The target is the cell division protein FtsZ from Enterobacteriaceae.

Target sequence: MFRWPGDIGRHEDEMTNYGTTTLPRTSVVPGMLVKYQGRTYRASANVGKGLYLFTLFERLRTTNDEIEVYLNQHGKPATH

Starting nanobody, numbered sequentially along the chain: EVQLVESGGGLVQPGGSLTLSCAASGFTVDNHDMAWYRQAPGKKRELVAGIEIAGGTVYMDSVKGRFTISRDNAKNSVYLQMNSLRAEDTAVYYCATLIYSSGRSRRYAGAYELWGQGTLVTVSS

Co-folded model of the target and the binder:
């Protein structure tokens, strides 16, 4: 008989479930999860040339003044 | 220890279908970009399909409309449904992700690639 196994952990803790907020670019730190142009990136570095973002598939840089970041369950920017 | 294990490869006729599975351990697939890559003999490894942390998907042009990537967070797995298979889809298919290395310096966040062992798909009459 097949049963749907329940995940014991809090898999339901998806990093994107708790909404987003907008920060000045200067407030974005490495490791934050960023929403950019409808896609989701991780911040790698934030330097004079701009904010560097990456996924498994691509890397890019933005100089936008405001950056949308995902929130964790505590309402703070999601990060590693 | 982090690991990806692919399964579901095999021999199939042109026009057939196949589902590849990628089981992850040591991390949760919902917190990571996940992708399928493939490599045919003598060719460069190429991105086939990817699924972002937030659920967005990307596909190489030649597989759009035929292949579907999906994620099952409860099973900590990613799948590639392949329909309307063609001879040129013959390749070893790899599941891949990034494992994030936390920046101790706080000035940089990086990652390293984690790859599965691959599963062979052969499309032949």
């Amino acid at each position: 008989m097949f049963r749907w196994p329940g995940d014991i952990g809090r898999h339901e803790d998806e990093m994107t479930n708790y909404g987003t907020t907008t920060l000045p670019r200067t407030s974005v730190v490495p490791g934050m999860l960023v929403k950019y142009q409808g896609r989701t990136y991780r911040a790698s570095a934030n330097v004079g040339k701009g904010l560097y973002l990456f996924t498994l598939f691509e890397r890019l840089r933005t100089t936008n003044d405001e950056i949308e970041v995902y929130l964790n369950q505590h309402g703070k920017p999601a990060t590693h | 220890e982090v690991q990806l294990v692919e399964s579901g490869g095999g021999l199939v006729q042109p026009g057939g279908s196949l589902t590849l599975s990628c089981a992850a351990s040591g991390f949760t697939v919902d917190n990571h970009d996940m992708a399928w890559y493939r490599q045919a003999p003598g060719k460069k490894r190429e991105l086939v399909a990817g699924i972002e942390i937030a659920g967005g998907t990307v596909y190489m042009d030649s597989v759009k409309g035929r292949f579907t990537i999906s994620r099952d967070n409860a099973k900590n797995s990613v799948y590639l449904q392949m329909n309307s298979l063609r001879a040129e889809d013959t390749a070893v298919y790899y599941c891949a992700t990034l494992i994030y290395s936390s920046g101790r310096s706080r000035r940089y966040a990086g990652a390293y690639e984690l790859w599965g062992q691959g599963t062979l798909v052969t499309v032949s009459s």

All structures and binding effects described here are computational predictions, not laboratory measurements.

## Mutant 1: positions 53 and 100

As a variant of the starting template, p.Ile53Arg with p.Tyr100Trp is predicted to be a far weaker binder. In the template, Ile53 touches target Leu33, and Tyr100 lies against target Arg42, Phe54 and His80. The mutant cannot be placed reliably, so added charge and bulk are only possible causes.

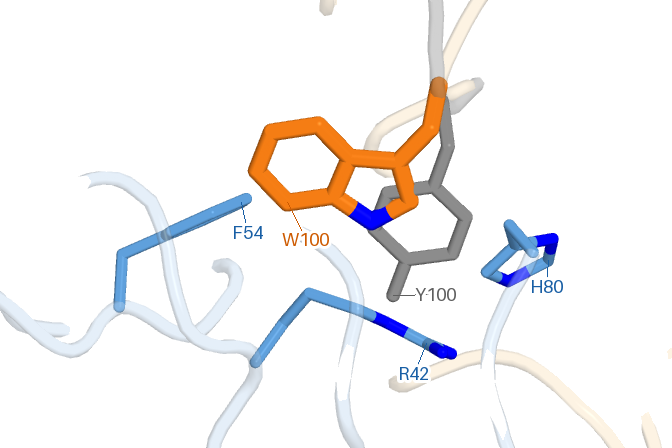
Mutation p.Tyr100Trp is overlaid on the template's pose near target Arg42, Phe54 and His80, with the old side chain gray, the new orange and the target blue. These views use one predicted model apiece and draw its polar contacts as dashes; only those that persist from model to model count as bonds in the text.

## Mutant 2: positions 30 and 53

With p.Asp30Ser and p.Ile53Val on the binder, predicted affinity decreases relative to the template. Serine removes a negative charge near target Glu14, while valine shortens the side chain that meets target Leu33. Poorer hydrophobic packing may outweigh any relief of repulsion, but no dependable pose confirms this.

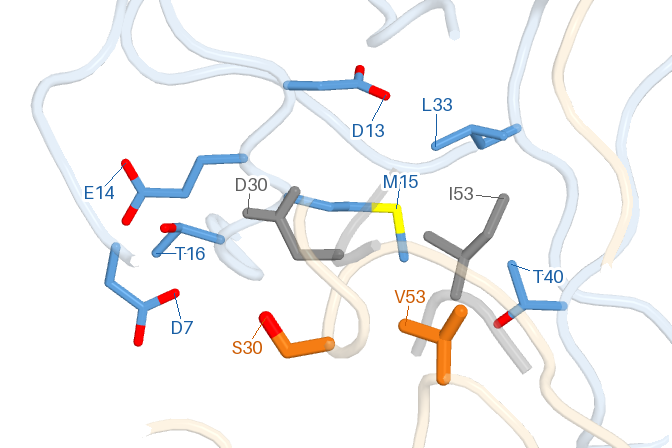
Mutations p.Ile53Val and p.Asp30Ser appear with target Glu14, Met15 and Leu33.

## Mutant 3: positions 35 and 52

Once p.Ala35Phe and p.Glu52Arg are introduced, the nanobody becomes a much weaker binder in the model. The template's Ala35 touches target Phe57, and its Glu52 forms a salt bridge with target Arg39. Crowding at the first site and repulsion at the second are plausible, though the mutant's placement is uncertain.

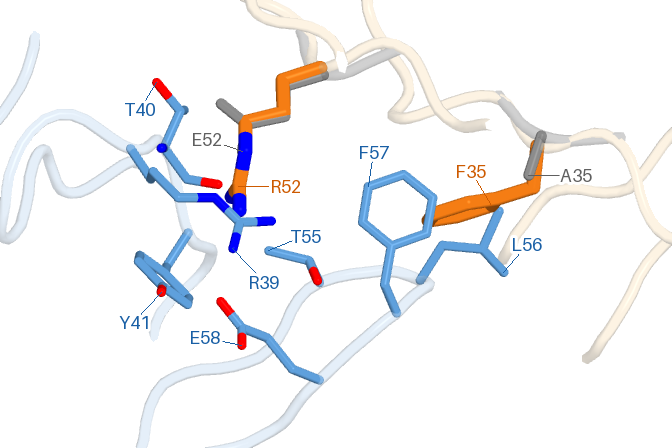
Mutations p.Glu52Arg and p.Ala35Phe are laid onto the template's pose beside target Arg39 and Phe57.

## Mutant 4: positions 33 and 108

With p.Asp33Asn and p.Tyr108Leu, the binder is expected to hold the target far less tightly. The template's Asp33 rests against target Thr55, Leu56 and Phe57 and hydrogen-bonds to the Leu56 backbone, while its Tyr108 only grazes the target. That casts suspicion on the asparagine, but neither mutation is isolated and no reliable complex emerges.

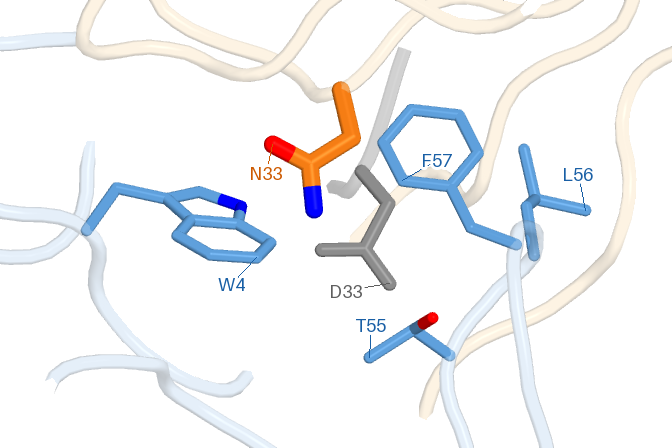
Mutation p.Asp33Asn is shown with target Thr55, Leu56 and Phe57.

## Mutant 5: positions 51 and 100

For the p.Ile51Leu and p.Tyr100Phe mutant, computed affinity declines sharply. Binder Ile51 only brushes target Phe57, and phenylalanine keeps the ring that meets target Arg42, Phe54 and His80. With no trustworthy new pose, the contacts do not explain why such conservative changes cost so much.

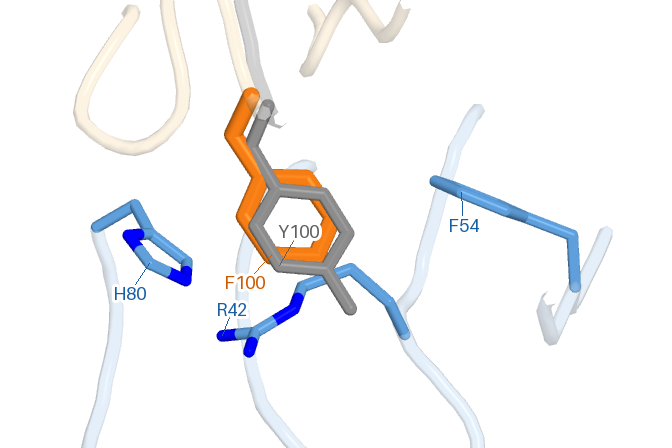
Mutation p.Tyr100Phe is superimposed on the template's pose by target Arg42, Phe54 and His80.

## Mutant 6: positions 50 and 98

Following p.Gly50Ala and p.Leu98Ala, the modelled complex is far less stable. Binder Gly50 scarcely reaches target Phe57, whereas binder Leu98 sits against target Phe54 and Leu56. Alanine probably cannot cover this hydrophobic patch, although the mutant's geometry is unresolved and the added methyl at position 50 could also matter.

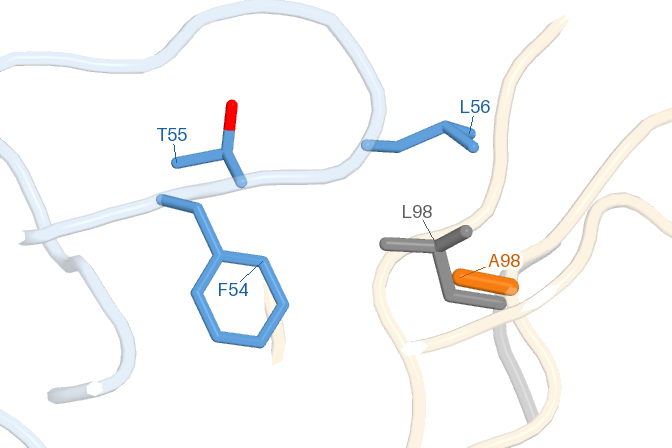
Mutation p.Leu98Ala appears with target Phe54, Thr55 and Leu56.

## Mutant 7: positions 30 and 52

The mutant carrying p.Asp30His and p.Glu52Val is predicted to be a weaker binder than the template. Histidine removes the like charge near target Glu14, but valine cannot keep the salt bridge to target Arg39. That loss is a likely cost, inferred without a credible pose for the mutant.

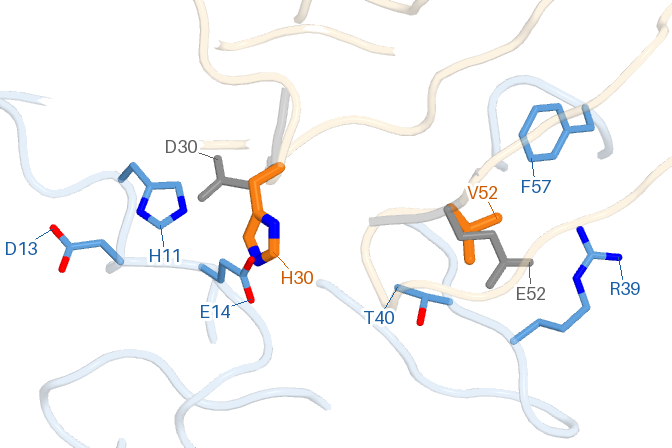
Mutations p.Glu52Val and p.Asp30His are overlaid on the template's pose near target Glu14 and Arg39.

## Mutant 8: positions 54 and 109

With p.Ala54Leu and p.Ala109Leu on the binder, predicted affinity increases. Where binder Ala54 touches target Thr16, leucine reaches target Met15, Leu33 and Tyr70. Binder position 109 trades target Pro30 for Arg42, Phe54 and His80, keeping its backbone hydrogen bond to target Ser44. The larger side chains plausibly bury more nonpolar surface, though their contributions cannot be separated. This mutant becomes the template.

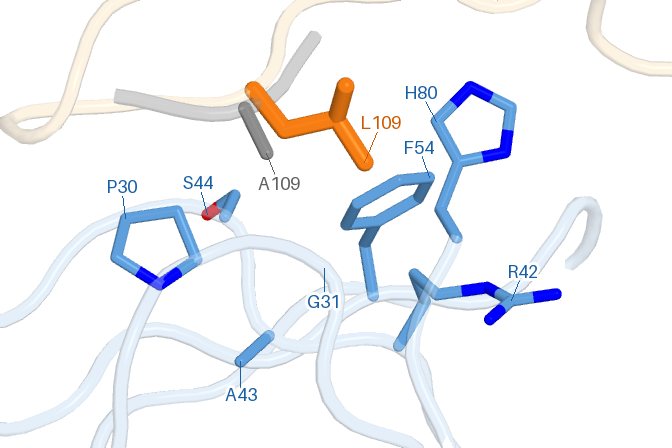
Mutation p.Ala109Leu is shown among target Pro30, Arg42, Ser44, Phe54 and His80.

## Mutant 9: positions 31 and 108

Once p.Asn31Trp and p.Tyr108Ser are introduced, modelled binding becomes weaker. Like the asparagine, tryptophan touches target Met15; it hydrogen-bonds to target Arg42 through its backbone and adds a bond to the backbone of target Asp13. Binder position 108 stays peripheral. However, binder Leu54 loses target Leu33 and binder Leu109 loses target His80, suggesting that disturbed packing outweighs the new bond.

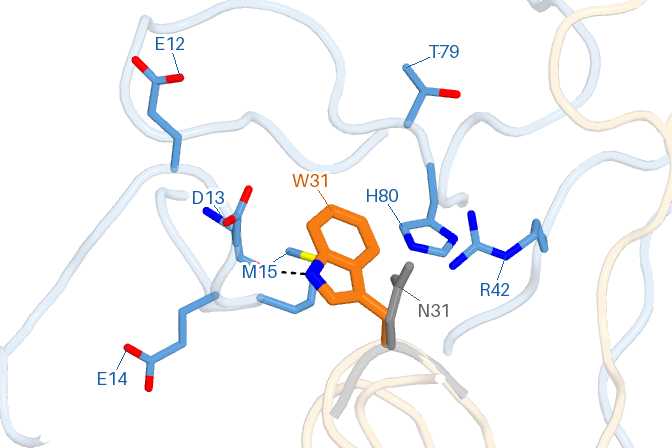
Mutation p.Asn31Trp appears beside target Asp13, Met15 and Arg42.

## Mutant 10: position 102

With p.Ser102Tyr, the binder is predicted to grip the target more tightly. Serine makes no lasting contact, whereas tyrosine lies against target Pro30 and His80 and hydrogen-bonds to the His80 backbone. This extra reach seems to repay the loss of contact between binder Leu109 and target His80, and between binder Ala35 and target Phe57. The mutation joins the template.

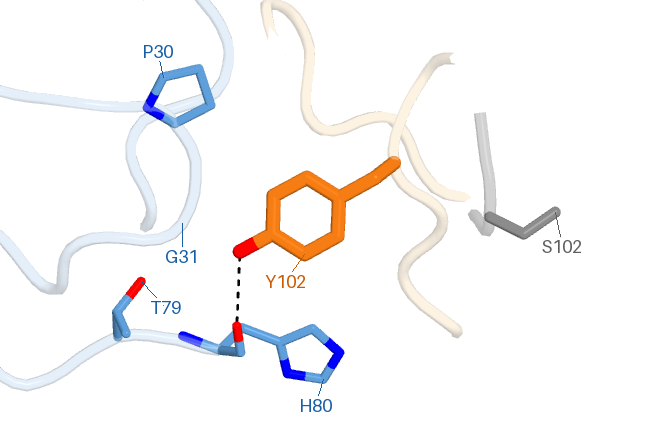
Mutation p.Ser102Tyr is shown near target Pro30 and His80, with the old binder laid onto the new pose.

## Mutant 11: positions 97 and 109

For the p.Thr97Leu and p.Leu109Gln mutant, predicted affinity falls steeply. Binder position 97 loses its faint contact with target Leu56, and Gln109 still meets target Phe54 but lacks the backbone bond to target Ser44. The binder shifts: its Asp33 leaves target Leu56 to pair with target Arg42, and its Glu52 loses the salt bridge to target Arg39. The new contacts apparently cannot replace those anchors.

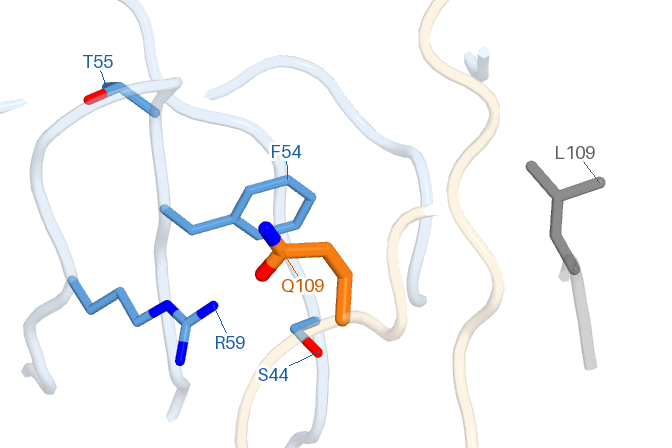
Mutation p.Leu109Gln appears with target Ser44 and Phe54, the old binder overlaid on the new pose.

## Mutant 12: position 53

Following p.Ile53Gln, the computed complex is much less stable. Isoleucine contacts target Met15, Leu33 and Arg42; glutamine keeps Leu33 and hydrogen-bonds to Arg42. The pose moves, separating binder Tyr102 from target Pro30 and binder Leu109 from target Ser44 and Phe54. Isoleucine's nonpolar fit may therefore help seat the distant CDR3 loop too.

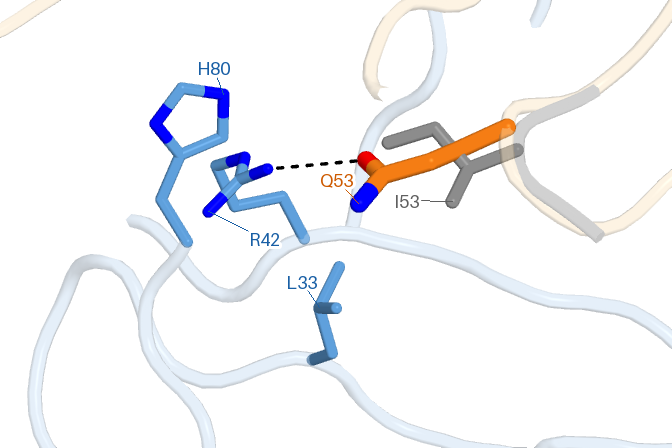
Mutation p.Ile53Gln is drawn with target Leu33, Arg42 and His80, the old binder superimposed on the new pose.

## Mutant 13: positions 31 and 109

As a variant of the template, p.Asn31Ser with p.Leu109Pro is a far weaker predicted binder. Serine replaces a now marginal contact with a backbone hydrogen bond to target Arg42. Proline touches target Pro30 and Ser44 but gives up Phe54 and the Ser44 backbone bond, consistent with its lack of an amide hydrogen. Binder Tyr100, Tyr102 and Ala111 also lose packing, suggesting that CDR3 loosens despite gains elsewhere.

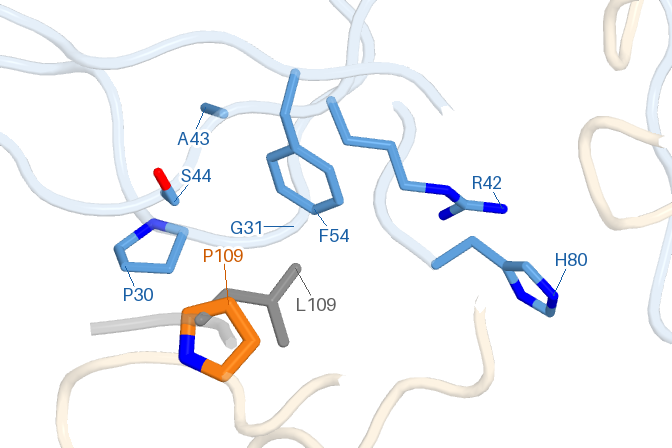
Mutation p.Leu109Pro is shown with target Pro30, Ser44 and Phe54.

## Mutant 14: position 30

With p.Asp30Ser alone, predicted affinity roughly matches that of the template, which is kept. Serine still touches target Glu14 but drops aspartate's hydrogen bond to the backbone of target Met15, while binder Tyr102 gains target Gly31. This tolerance hints that valine causes the decline in mutant 2, although the templates differ.

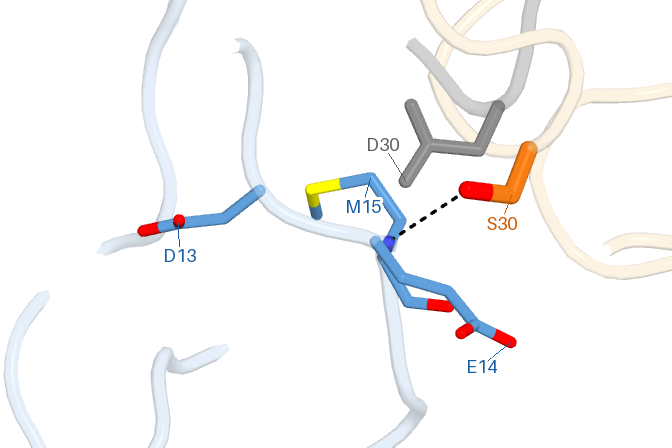
Mutation p.Asp30Ser appears beside target Asp13, Glu14 and Met15.

## Mutant 15: positions 96 and 98

Once p.Ala96Trp and p.Leu98Val are introduced, the nanobody is expected to bind far more weakly. The template's Ala96 just skims target Leu56, and its Leu98 covers target Phe54 and Leu56. The mutant has no convincing placement; either crowding by tryptophan or valine's shorter reach could be responsible.

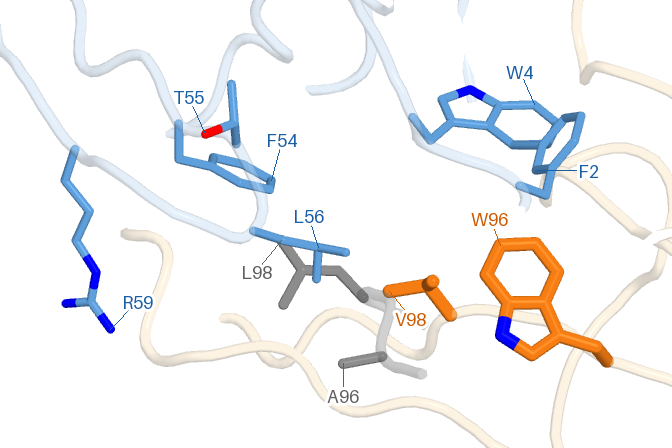
Mutations p.Leu98Val and p.Ala96Trp are drawn with target Trp4, Phe54 and Leu56.

## Mutant 16: position 98

With p.Leu98Val alone, the modelled binder holds the target much less tightly. Again no reliable pose emerges, so valine is sufficient for a large loss without the tryptophan. Hydrophobicity is evidently not enough: leucine's length and shape seem necessary to fit target Phe54 and Leu56 together.

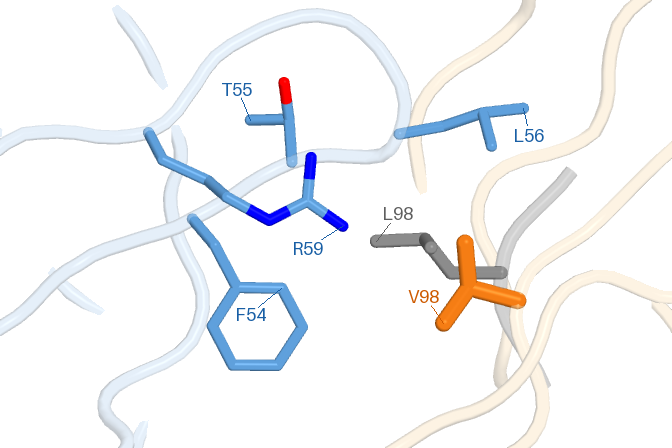
Mutation p.Leu98Val is shown against target Phe54, Thr55 and Leu56.

## Mutant 17: positions 54 and 98

For the p.Leu54Ile and p.Leu98Asp mutant, computed affinity drops heavily. Binder Ile54 retains most of leucine's contacts, losing target Thr16 and adding a backbone hydrogen bond to target Thr40. Binder Asp98 keeps target Leu56 but loses Phe54. A short, charged side chain on that nonpolar patch is the likelier cause, given the other results at position 98.

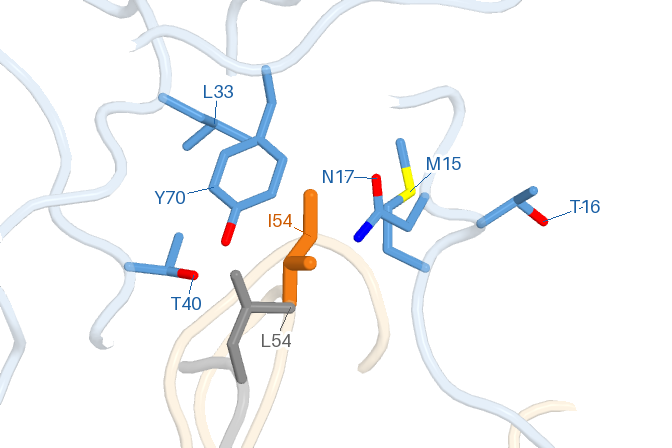
Mutation p.Leu54Ile appears among target Met15, Leu33, Thr40 and Tyr70.

## Mutant 18: positions 58 and 107

Following p.Val58Arg and p.Arg107Ala, the complex is predicted to be more stable. Binder Arg58 preserves valine's contact with target Phe57 and adds a salt bridge to target Glu58, despite the nearby positive charge of target Arg39. Binder position 107 remains at the fringe. The binder's Asp33 and Ala35 regain target Phe57, and its Tyr108 settles against target Ala45. The salt bridge is a plausible explanation, but neither mutation is tested alone. Both are carried forward.

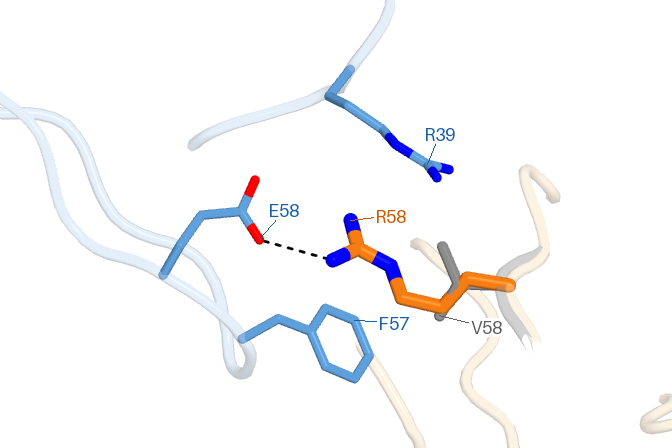
Mutation p.Val58Arg is shown with target Arg39, Phe57 and Glu58, the old binder laid onto the new pose.

## What the target wants

The best design of the series carries p.Ala54Leu, p.Val58Arg, p.Ser102Tyr, p.Arg107Ala and p.Ala109Leu, and is predicted to bind far better than the starting nanobody.

Its sequence: EVQLVESGGGLVQPGGSLTLSCAASGFTVDNHDMAWYRQAPGKKRELVAGIEILGGTRYMDSVKGRFTISRDNAKNSVYLQMNSLRAEDTAVYYCATLIYSYGRSRAYLGAYELWGQGTLVTVSS

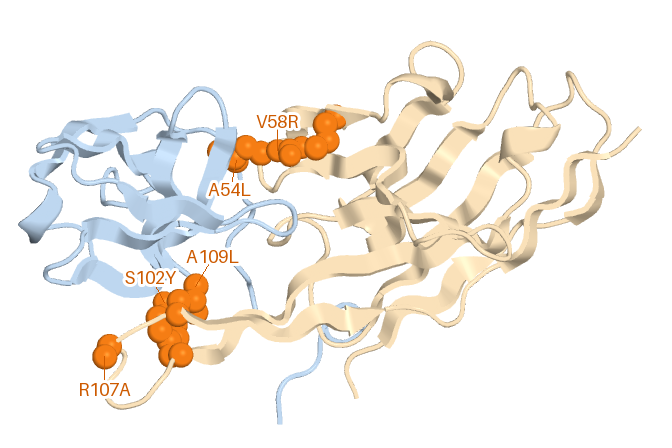
The whole final complex shows the target in pale blue and the binder in pale orange, with side chains that differ from the start as orange spheres.

The predictions favor closely fitted nonpolar side chains on the target's hydrophobic patches: binder Leu98 on target Phe54 and Leu56, binder Leu109 and Ala111 on the same Phe54, and binder Ile53 and Leu54 on target Met15 and Leu33. They also favor tyrosines at binder positions 100 and 102, around target His80. Single mutations give the clearest support for Ile53, Leu98 and Tyr102.

The preferred polar contacts pair binder Glu52 with target Arg39 and binder Arg58 with target Glu58. They also keep the hydrogen bonds from binder Asp33 to the backbone of target Leu56, and between the backbones of binder position 109 and target Ser44.

Binder position 30 tolerates serine, but the predictions argue against shortening Leu98 or making position 53 polar. On the less direct evidence of paired mutations, they also disfavor proline or glutamine at binder position 109, bulk at 35, and replacing the binder's Asp33, Glu52 or Tyr100.